Design review of a minibinder against basic phospholipase A2 CoaTx-II

The starting design is a helical minibinder of 75 residues, modelled against a patch of helices and loops on the basic phospholipase A2 CoaTx-II. All structures and binding effects described here are computed, and none has been measured.

Target sequence: SLVELGKMILQETGKNAIPSYGFYGCNCGWGGRGKPKDATDRCCFVHKCCYKKLTDCDPKTDIYSYSWKNKTIICDVNNPCLKEMCECDKAVAICLRENLDTYNKKYRIYPKFLCKKPDTC

Starting design: MNQDQKNIVDLLIELSDLFQEDGFISKAKADKAKRKLRKLRRNPNGTLKQGFKIVYEAVKDTPLAQQVMGFVRAV

A model of the two together, with the target as the first chain:
């Protein structure tokens, strides 16, 4: 769920997910996809594409368990859809960390109507 | 409201300040939202949906309305 995603983002980036990423660019936060503004936004684009593969669970509400061991997210849930969801969330949290060097405050709260149509997944 | 929910409400308070800082809402609307969020934080029966609805009321006449409503529906 959004709770697990937010915790993973905090664990990987040190940033609080809602204020830092909840409205970032064209793809980070609630809504559809858009043409990414930067590498951070592209992480979120890929994440939404990852969620589109999920058929048997709802990433907004379905809760899963994961472990934080040796500063590593471990997706040890048994359910196949929840395992895949966990891996989507792990991947975006790591991607956001890897791109902190180009995080741009001018995109932190970005009006989505300014976004061009996205590429296909 | 449990500690994880309280922590999220604290982030909504910060978000309200950011919306005002960036010019999306007035200081008056931000202050009203923060006051309601602090009251919600003290409510044992408070919910995250209530928290996001408070933020929605502050931004409903702005371009952020649909995105915040997405969070309301998700929680």
């Amino acid at each position: 769920s959004l709770v697990e995603l937010g915790k993973m983002i905090l664990q990987e980036t040190g940033k609080n997910a809602i204020p830092s990423y909840g409205f970032y660019g064209c793809n980070c936060g609630w809504g559809g996809r858009g043409k990414p503004k930067d590498a951070t936004d592209r992480c979120c684009f890929v994440h939404k594409c990852c969620y589109k593969k999920l058929t048997d669970c709802d990433p907004k509400t379905d809760i899963y368990s994961y472990s934080w061991k040796n500063k590593t997210i471990i997706c040890d849930v048994n359910n196949p859809c929840l395992k895949e969801m966990c891996e989507c969330d792990k991947a975006v949290a790591i991607c956001l960390r890897e791109n902190l060097d180009t995080y741009n405050k001018k995109y932190r709260i970005y009006p989505k109507f300014l976004c061009k149509k996205p590429d296909t997944c | 409201m449990n500690q994880d929910q309280k922590n999220i409400v604290d982030l909504l308070i910060e978000l309200s300040d950011l919306f005002q800082e960036d010019g999306f809402i007035s200081k008056a609307k931000a202050d009203k939202a923060k006051r309601k969020l602090r009251k919600l934080r003290r409510n044992p029966n408070g919910t995250l949906k209530q928290g996001f609805k408070i933020v929605y009321e502050a931004v409903k006449d702005t371009p952020l309305a649909q995105q915040v409503m997405g969070f309301v529906r998700a929680v």

The binder sits mainly on its first and fourth helices. In helix 1, L11, L12 and E14 cover the target's N16, I18 and P19, while L15, L18 and F19 extend the contact to target F23, R108 and I109. Binder loop residues F24 and P63, together with L64, meet the target loop carrying I109, P111 and F113. Along helix 4, the binder's Q67, V68, F71 and A74 gather around target F23 and W30. Each trial is compared with the working design, meaning the best design up to that point.

Trial 1. R42A/F52W/F71L comes out far ahead in the prediction and becomes the working design. In binder helix 3, F52 only grazes target I18, whereas the larger tryptophan rests against both I18 and F23. L71 keeps the phenylalanine's contacts with target F23 and W30, and position 42 in helix 2 has no lasting contact either way. Binder A74 loses target K60. Fuller coverage of the hydrophobic patch by W52 is a plausible source of the gain, though the substitutions are not tested separately.

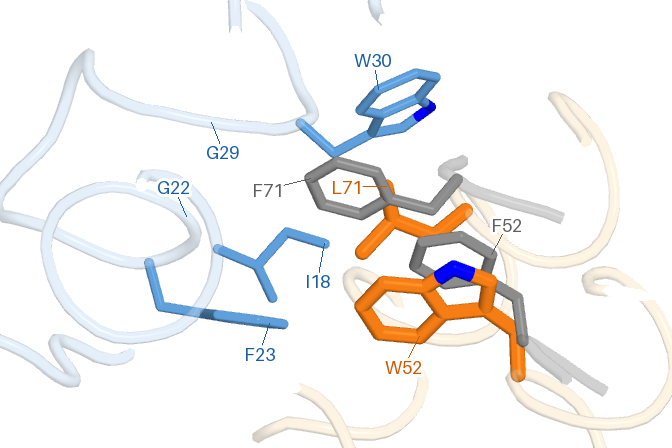
F71L and F52W beside target I18, F23 and W30, with old side chains in gray, new ones in orange and target residues in blue. In every panel, a dashed line is a polar contact in that particular model; the text counts only contacts that most of the models share.

Trial 2. L11Q/E14Q is predicted to bind much more weakly and is dropped. In the working design, L11 lies against target N16, I18 and P19, and E14 against P19. The variant cannot be placed reliably, so its contacts are unknown. It gives up a hydrophobic side chain and a negative charge facing a basic protein, and either loss could matter.

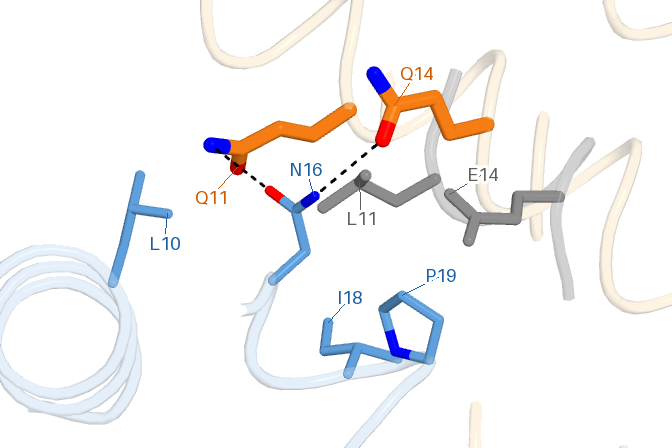
L11Q and E14Q near target N16, I18 and P19.

Trial 3. N2T/L11E is strongly favored by the calculation, and both substitutions are carried forward. E11 retains the leucine's contacts with target N16, I18 and P19 and adds hydrogen bonds to the backbone of A17 and I18. Nearby, binder L12 regains its starting contact with target I18, and binder E14 forms a hydrogen bond to target N16. Position 2 has no steady contact before or after, so E11 is the likelier cause. A carboxylate suits the free backbone NH groups typical of the start of a helix, which is probably what the target offers here.

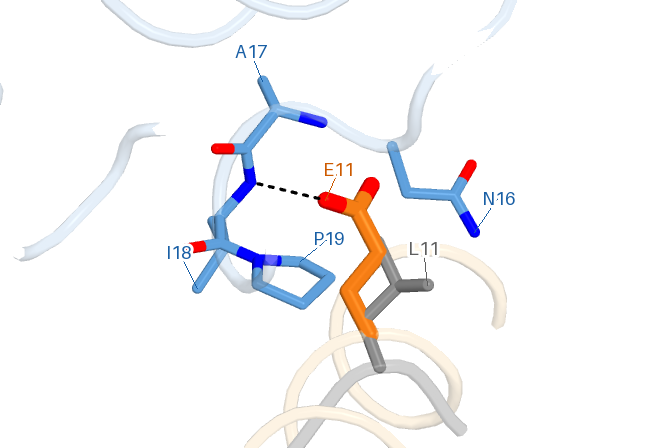
L11E with target N16, A17, I18 and P19.

Trial 4. With E11P/F24L/L64A, the modelled interaction gets much weaker, and the working design stands. No dependable bound arrangement emerges. Proline cannot reproduce the hydrogen bonds from E11 to the target backbone and may distort helix 1. The other substitutions shrink binder F24 and L64, which both lean on target I109, so the damage could come from either region.

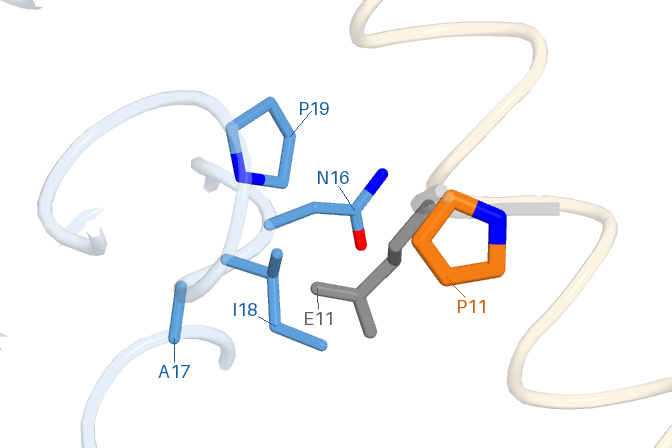
E11P beside the target stretch from N16 to P19.

Trial 5. E11L/Q67Y/L71G falls far behind in the prediction and is set aside. The variant's position on the target is uncertain, leaving only the old contacts as a guide. Restoring leucine removes the carboxylate that bonds to the backbone of target A17 and I18. In helix 4, tyrosine replaces a glutamine that touches target F23 and K112 and bonds to the W30 backbone. Glycine removes the side chain covering target F23 and W30 and may also loosen the helix.

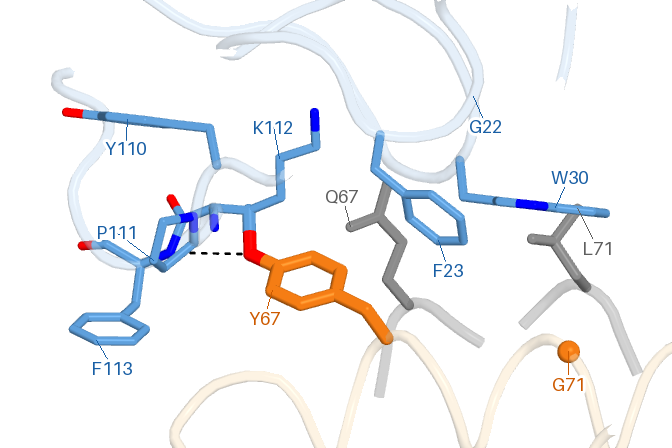
Q67Y and L71G near target F23, W30 and K112.

Trial 6. K27Q/P63V leaves predicted binding about the same, so the working design is unchanged. Position 27 in binder helix 2 makes no sustained contact as either residue. In the loop before helix 4, V63 meets target P111 and F113 just as proline does, suggesting that either small nonpolar side chain serves.

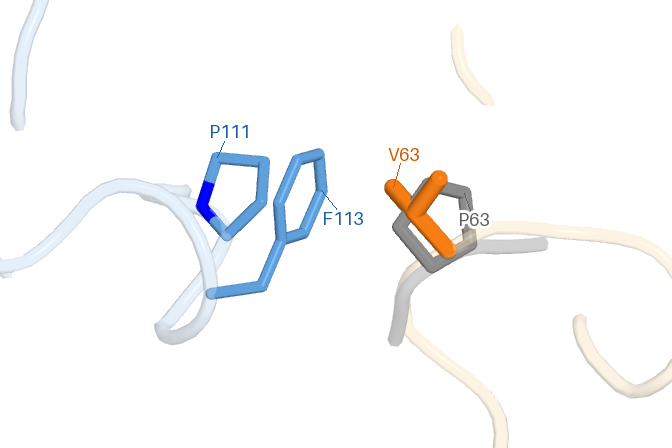
P63V with target P111 and F113.

Trial 7. V68I/G70W/L71E is predicted to weaken binding and is not kept. All three substitutions lie in helix 4. I68 still touches target F23, and W70 reaches target W30 and G31, where glycine hardly made contact. E71, however, only skims target F23 and W30, and binder F19 also loses F23. Replacing a leucine with a charge beside these aromatic rings probably costs more than the new tryptophan returns.

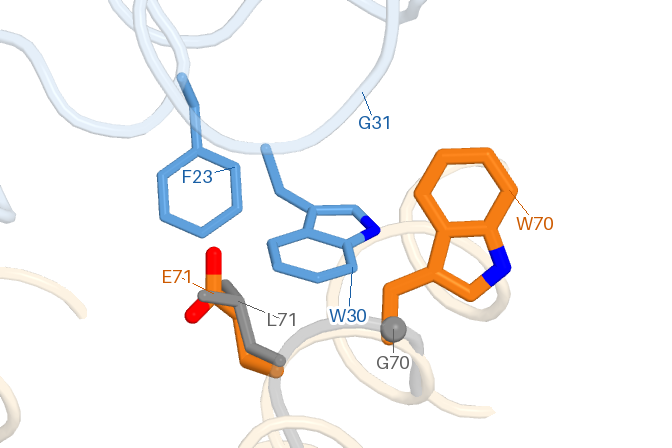
L71E and G70W beside target F23, W30 and G31.

Trial 8. D4N/E14K/L15R is heavily disfavored by the calculation and is discarded. The model finds no convincing placement for it. Binder L15 had rested on target P19 and F23, a nonpolar surface ill suited to arginine, and E14 had bonded to target N16. D4 had only brushed target V3. Each substitution also makes helix 1 more positive, which a basic target may repel.

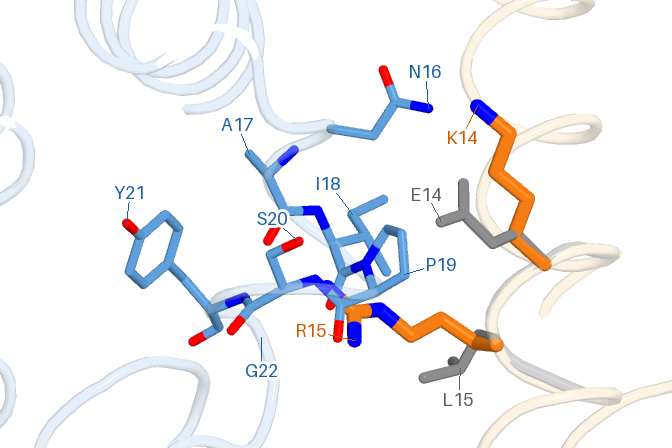
L15R and E14K, with the variant laid onto the earlier design's pose, near target N16, I18 and P19.

Trial 9. E21K/D22E/Q67M is predicted to bind far more weakly, so the working design stays. K21 loses the salt bridge that binder E21 makes with target R108, although E22 preserves its own bridge and touches target I109. M67 lies against target F23 and W30, with a backbone hydrogen bond to W30, but leaves K112. Binder F24 and P63 both lose target P111, and P63 loses F113 as well, while binder D4 and L18 gain target V3 and I109 respectively. The charge reversal and the looser hold on the target loop are both plausible causes.

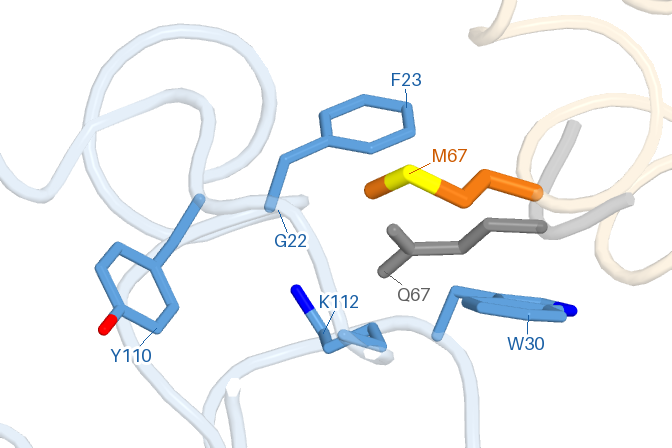
Q67M among target F23, W30, Y110 and K112.

Trial 10. D22V/L64G makes the modelled interaction much weaker and is not adopted. V22 cannot form the salt bridge to target R108 and only grazes R108 and I109, while G64 gives up the leucine's contact with I109. The binder shifts: its L18 gains target I109, but F24 and P63 lose target P111, and W52 loses target F23. One or both of the replaced residues probably help to hold the whole binder in register.

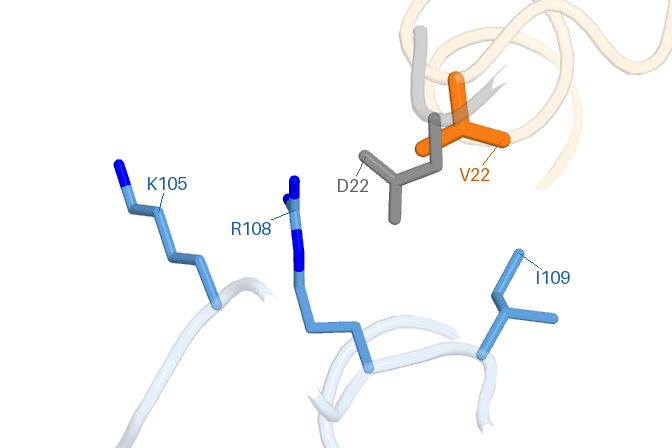
D22V near target K105, R108 and I109.

Trial 11. L18V/P63V/G70D is predicted to bind more tightly and becomes the working design. In helix 1, V18 keeps contact with target R108 and trades target P19 for I109. V63 retains target P111 and F113, and D70, like the glycine, scarcely reaches target W30. Since P63V was part of a neutral pair in trial 6, the altered fit at position 18 or the added negative charge at 70 seems more likely to help. The contacts do not settle which.

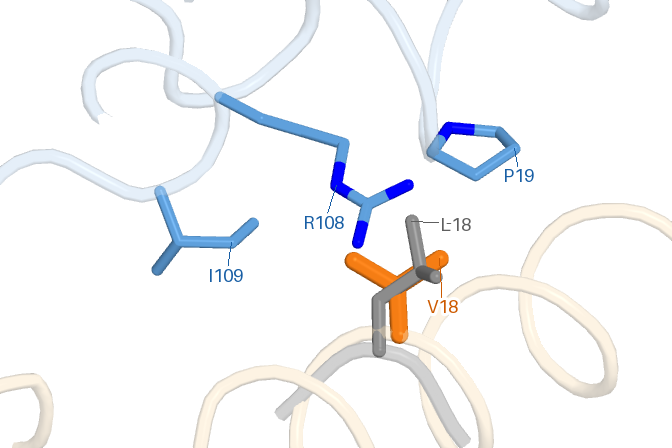
L18V with target P19, R108 and I109.

Trial 12. D4Y/E11V/V68Y comes out far behind in the prediction and is dropped. In the working design, D4 now touches target V3 and forms a salt bridge with K7, but tyrosine keeps only a glancing contact with V3. V11 stays against target N16 and P19 while losing I18 and the backbone hydrogen bonds, and Y68 hardly meets target F23. Binder L12 loses target I18 and W52 loses target F23, although Q67 gains a hydrogen bond to the target's Y110 backbone. The result fits an important role for E11 without isolating it.

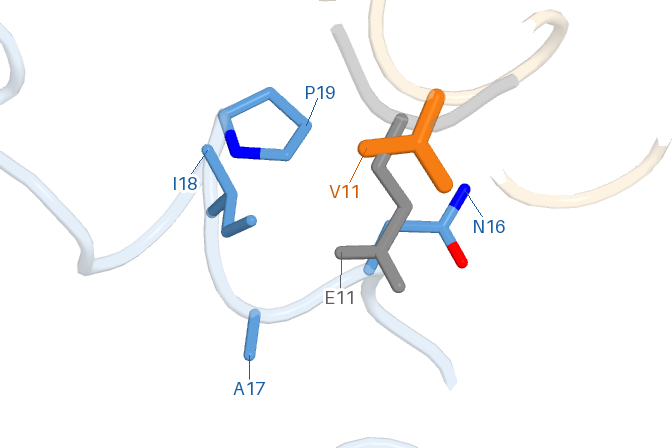
E11V beside target N16, A17, I18 and P19.

Trial 13. V18E/V68F/D70I is disfavored by the calculation, and the working design holds. E18 adds a salt bridge to target R108 and touches P19 in place of I109, F68 remains on target F23, and I70 settles against target W30. Binder L15, E21 and L64 pick up target I109, K105 and P111 respectively. Against these gains, binder L12 loses target I18 and F19 loses target F23. The contacts do not clearly explain the outcome, though the bulkier F68 may crowd its neighbors.

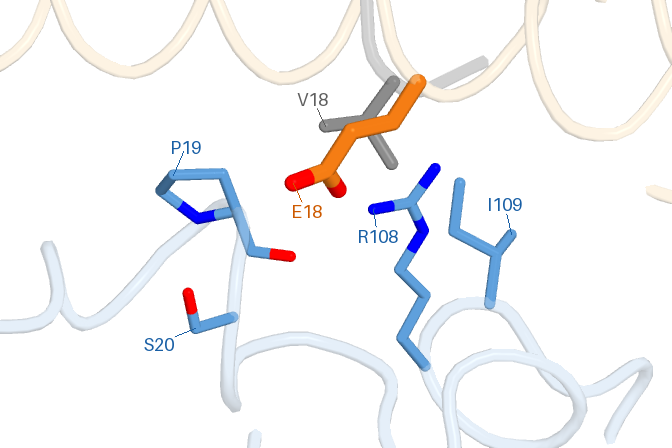
V18E near target P19, R108 and I109.

Trial 14. L15V/D22Y is predicted to weaken binding sharply and is set aside. The variant has no trustworthy bound model. Valine is shorter than leucine and less comfortable in a helix, so it may cover target P19 and F23 poorly. Tyrosine at binder position 22 removes the charge that pairs with target R108.

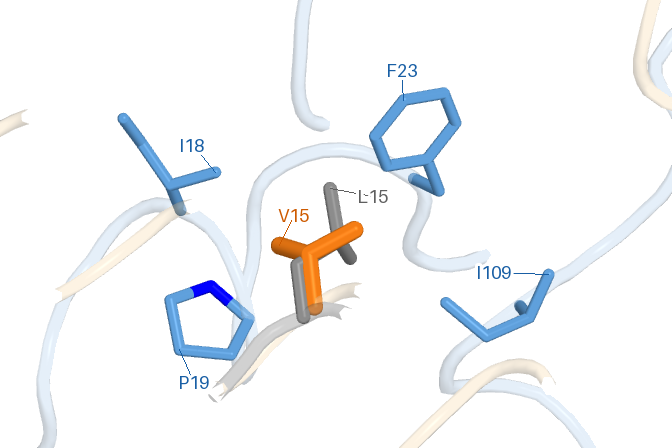
L15V, with the variant laid onto the earlier design's pose, near target P19, F23 and I109.

Trial 15. With F19Y/E21D/L71V, the modelled interaction gets far weaker, and the working design is retained. Binder Y19 keeps target I109 but loses F23. D21 no longer bridges to target R108, presumably because it is too short. V71 keeps target F23 but loses W30, which binder D70 now touches, and binder V68 loses F23. Each substitution looks conservative, so the result suggests that reach and shape matter here as well as chemical class.

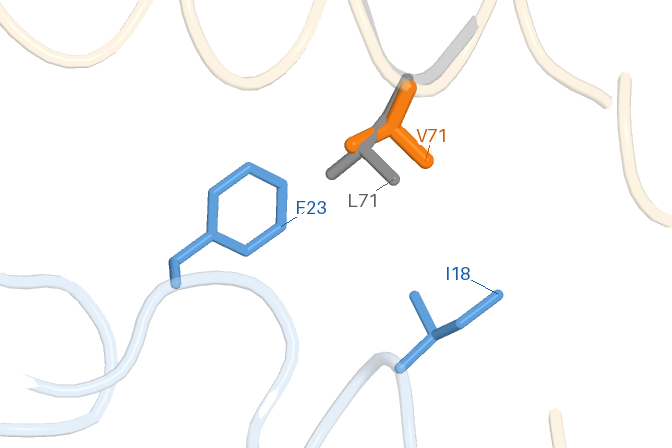
L71V, with the old binder laid onto the new pose, beside target I18 and F23.

Trial 16. L15E/F19V/D22Y is strongly disfavored by the calculation and is not kept. How this variant would sit is unresolved. Binder L15 and F19 had together covered target P19, F23 and I109, and a charged residue and a smaller one are unlikely to replace that cover. As in trial 14, Y22 cannot form the salt bridge with target R108.

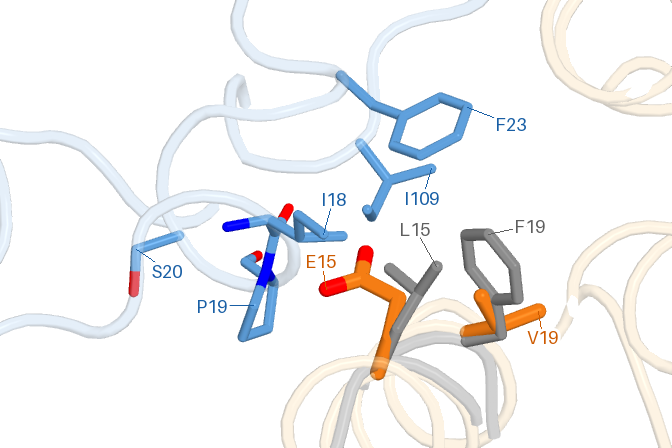
L15E and F19V, with the variant laid onto the earlier design's pose, near target P19, F23 and I109.

Trial 17. D4K/L15D/L64S is predicted to bind much more weakly and is discarded. With no reliable placement, the explanation again rests on the old contacts. Lysine reverses the charge paired with target K7, aspartate replaces a leucine lying on target P19 and F23, and serine removes hydrophobic cover from target I109. Any of these could contribute.

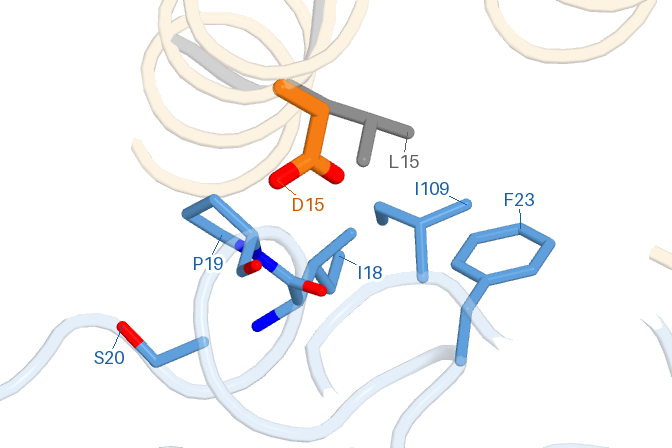
L15D, with the variant laid onto the earlier design's pose, near target I18, P19 and F23.

The best design overall is the one from trial 11, which differs from the start by N2T/L11E/L18V/R42A/F52W/P63V/G70D/F71L. It comes out far ahead of the starting design in the prediction, and its interface is modelled with confidence.

Final design: MTQDQKNIVDELIELSDVFQEDGFISKAKADKAKRKLRKLRANPNGTLKQGWKIVYEAVKDTVLAQQVMDLVRAV

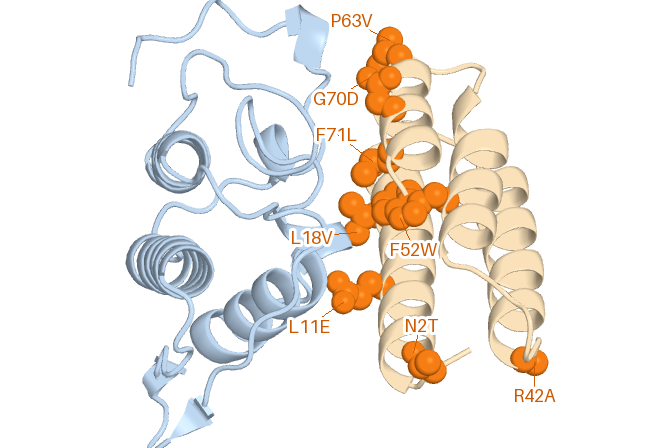
The final complex, with the target in pale blue, the binder in pale orange and the side chains that differ from the start as orange spheres.

The predictions favor a fitted hydrophobic center around target F23, supplied by binder L15, F19, W52, V68 and L71 with Q67 alongside. W52 also reaches target I18, and L71 reaches target W30. Binder V18, F19, F24 and L64 cover target I109, while either proline or valine at binder position 63 serves against target P111 and F113.

Around that center, the calculation favors acidic binder residues with specific partners: E11 for the backbone of target A17 and I18, E14 for N16, D4 for K7, and E21 and D22 for R108. Because the substitutions come in groups, these preferences are inferences, with glutamate at 11 among the best supported. The predictions argue against positive charge at binder positions 4, 14 and 21, loss of the acid at 11 or 22, charged residues at 15 or 71, aromatic bulk at 68, and smaller side chains at 15, 19, 64 and 71. Even on this basic target, negative charge appears to belong at the polar edges of the site, leaving the center nonpolar.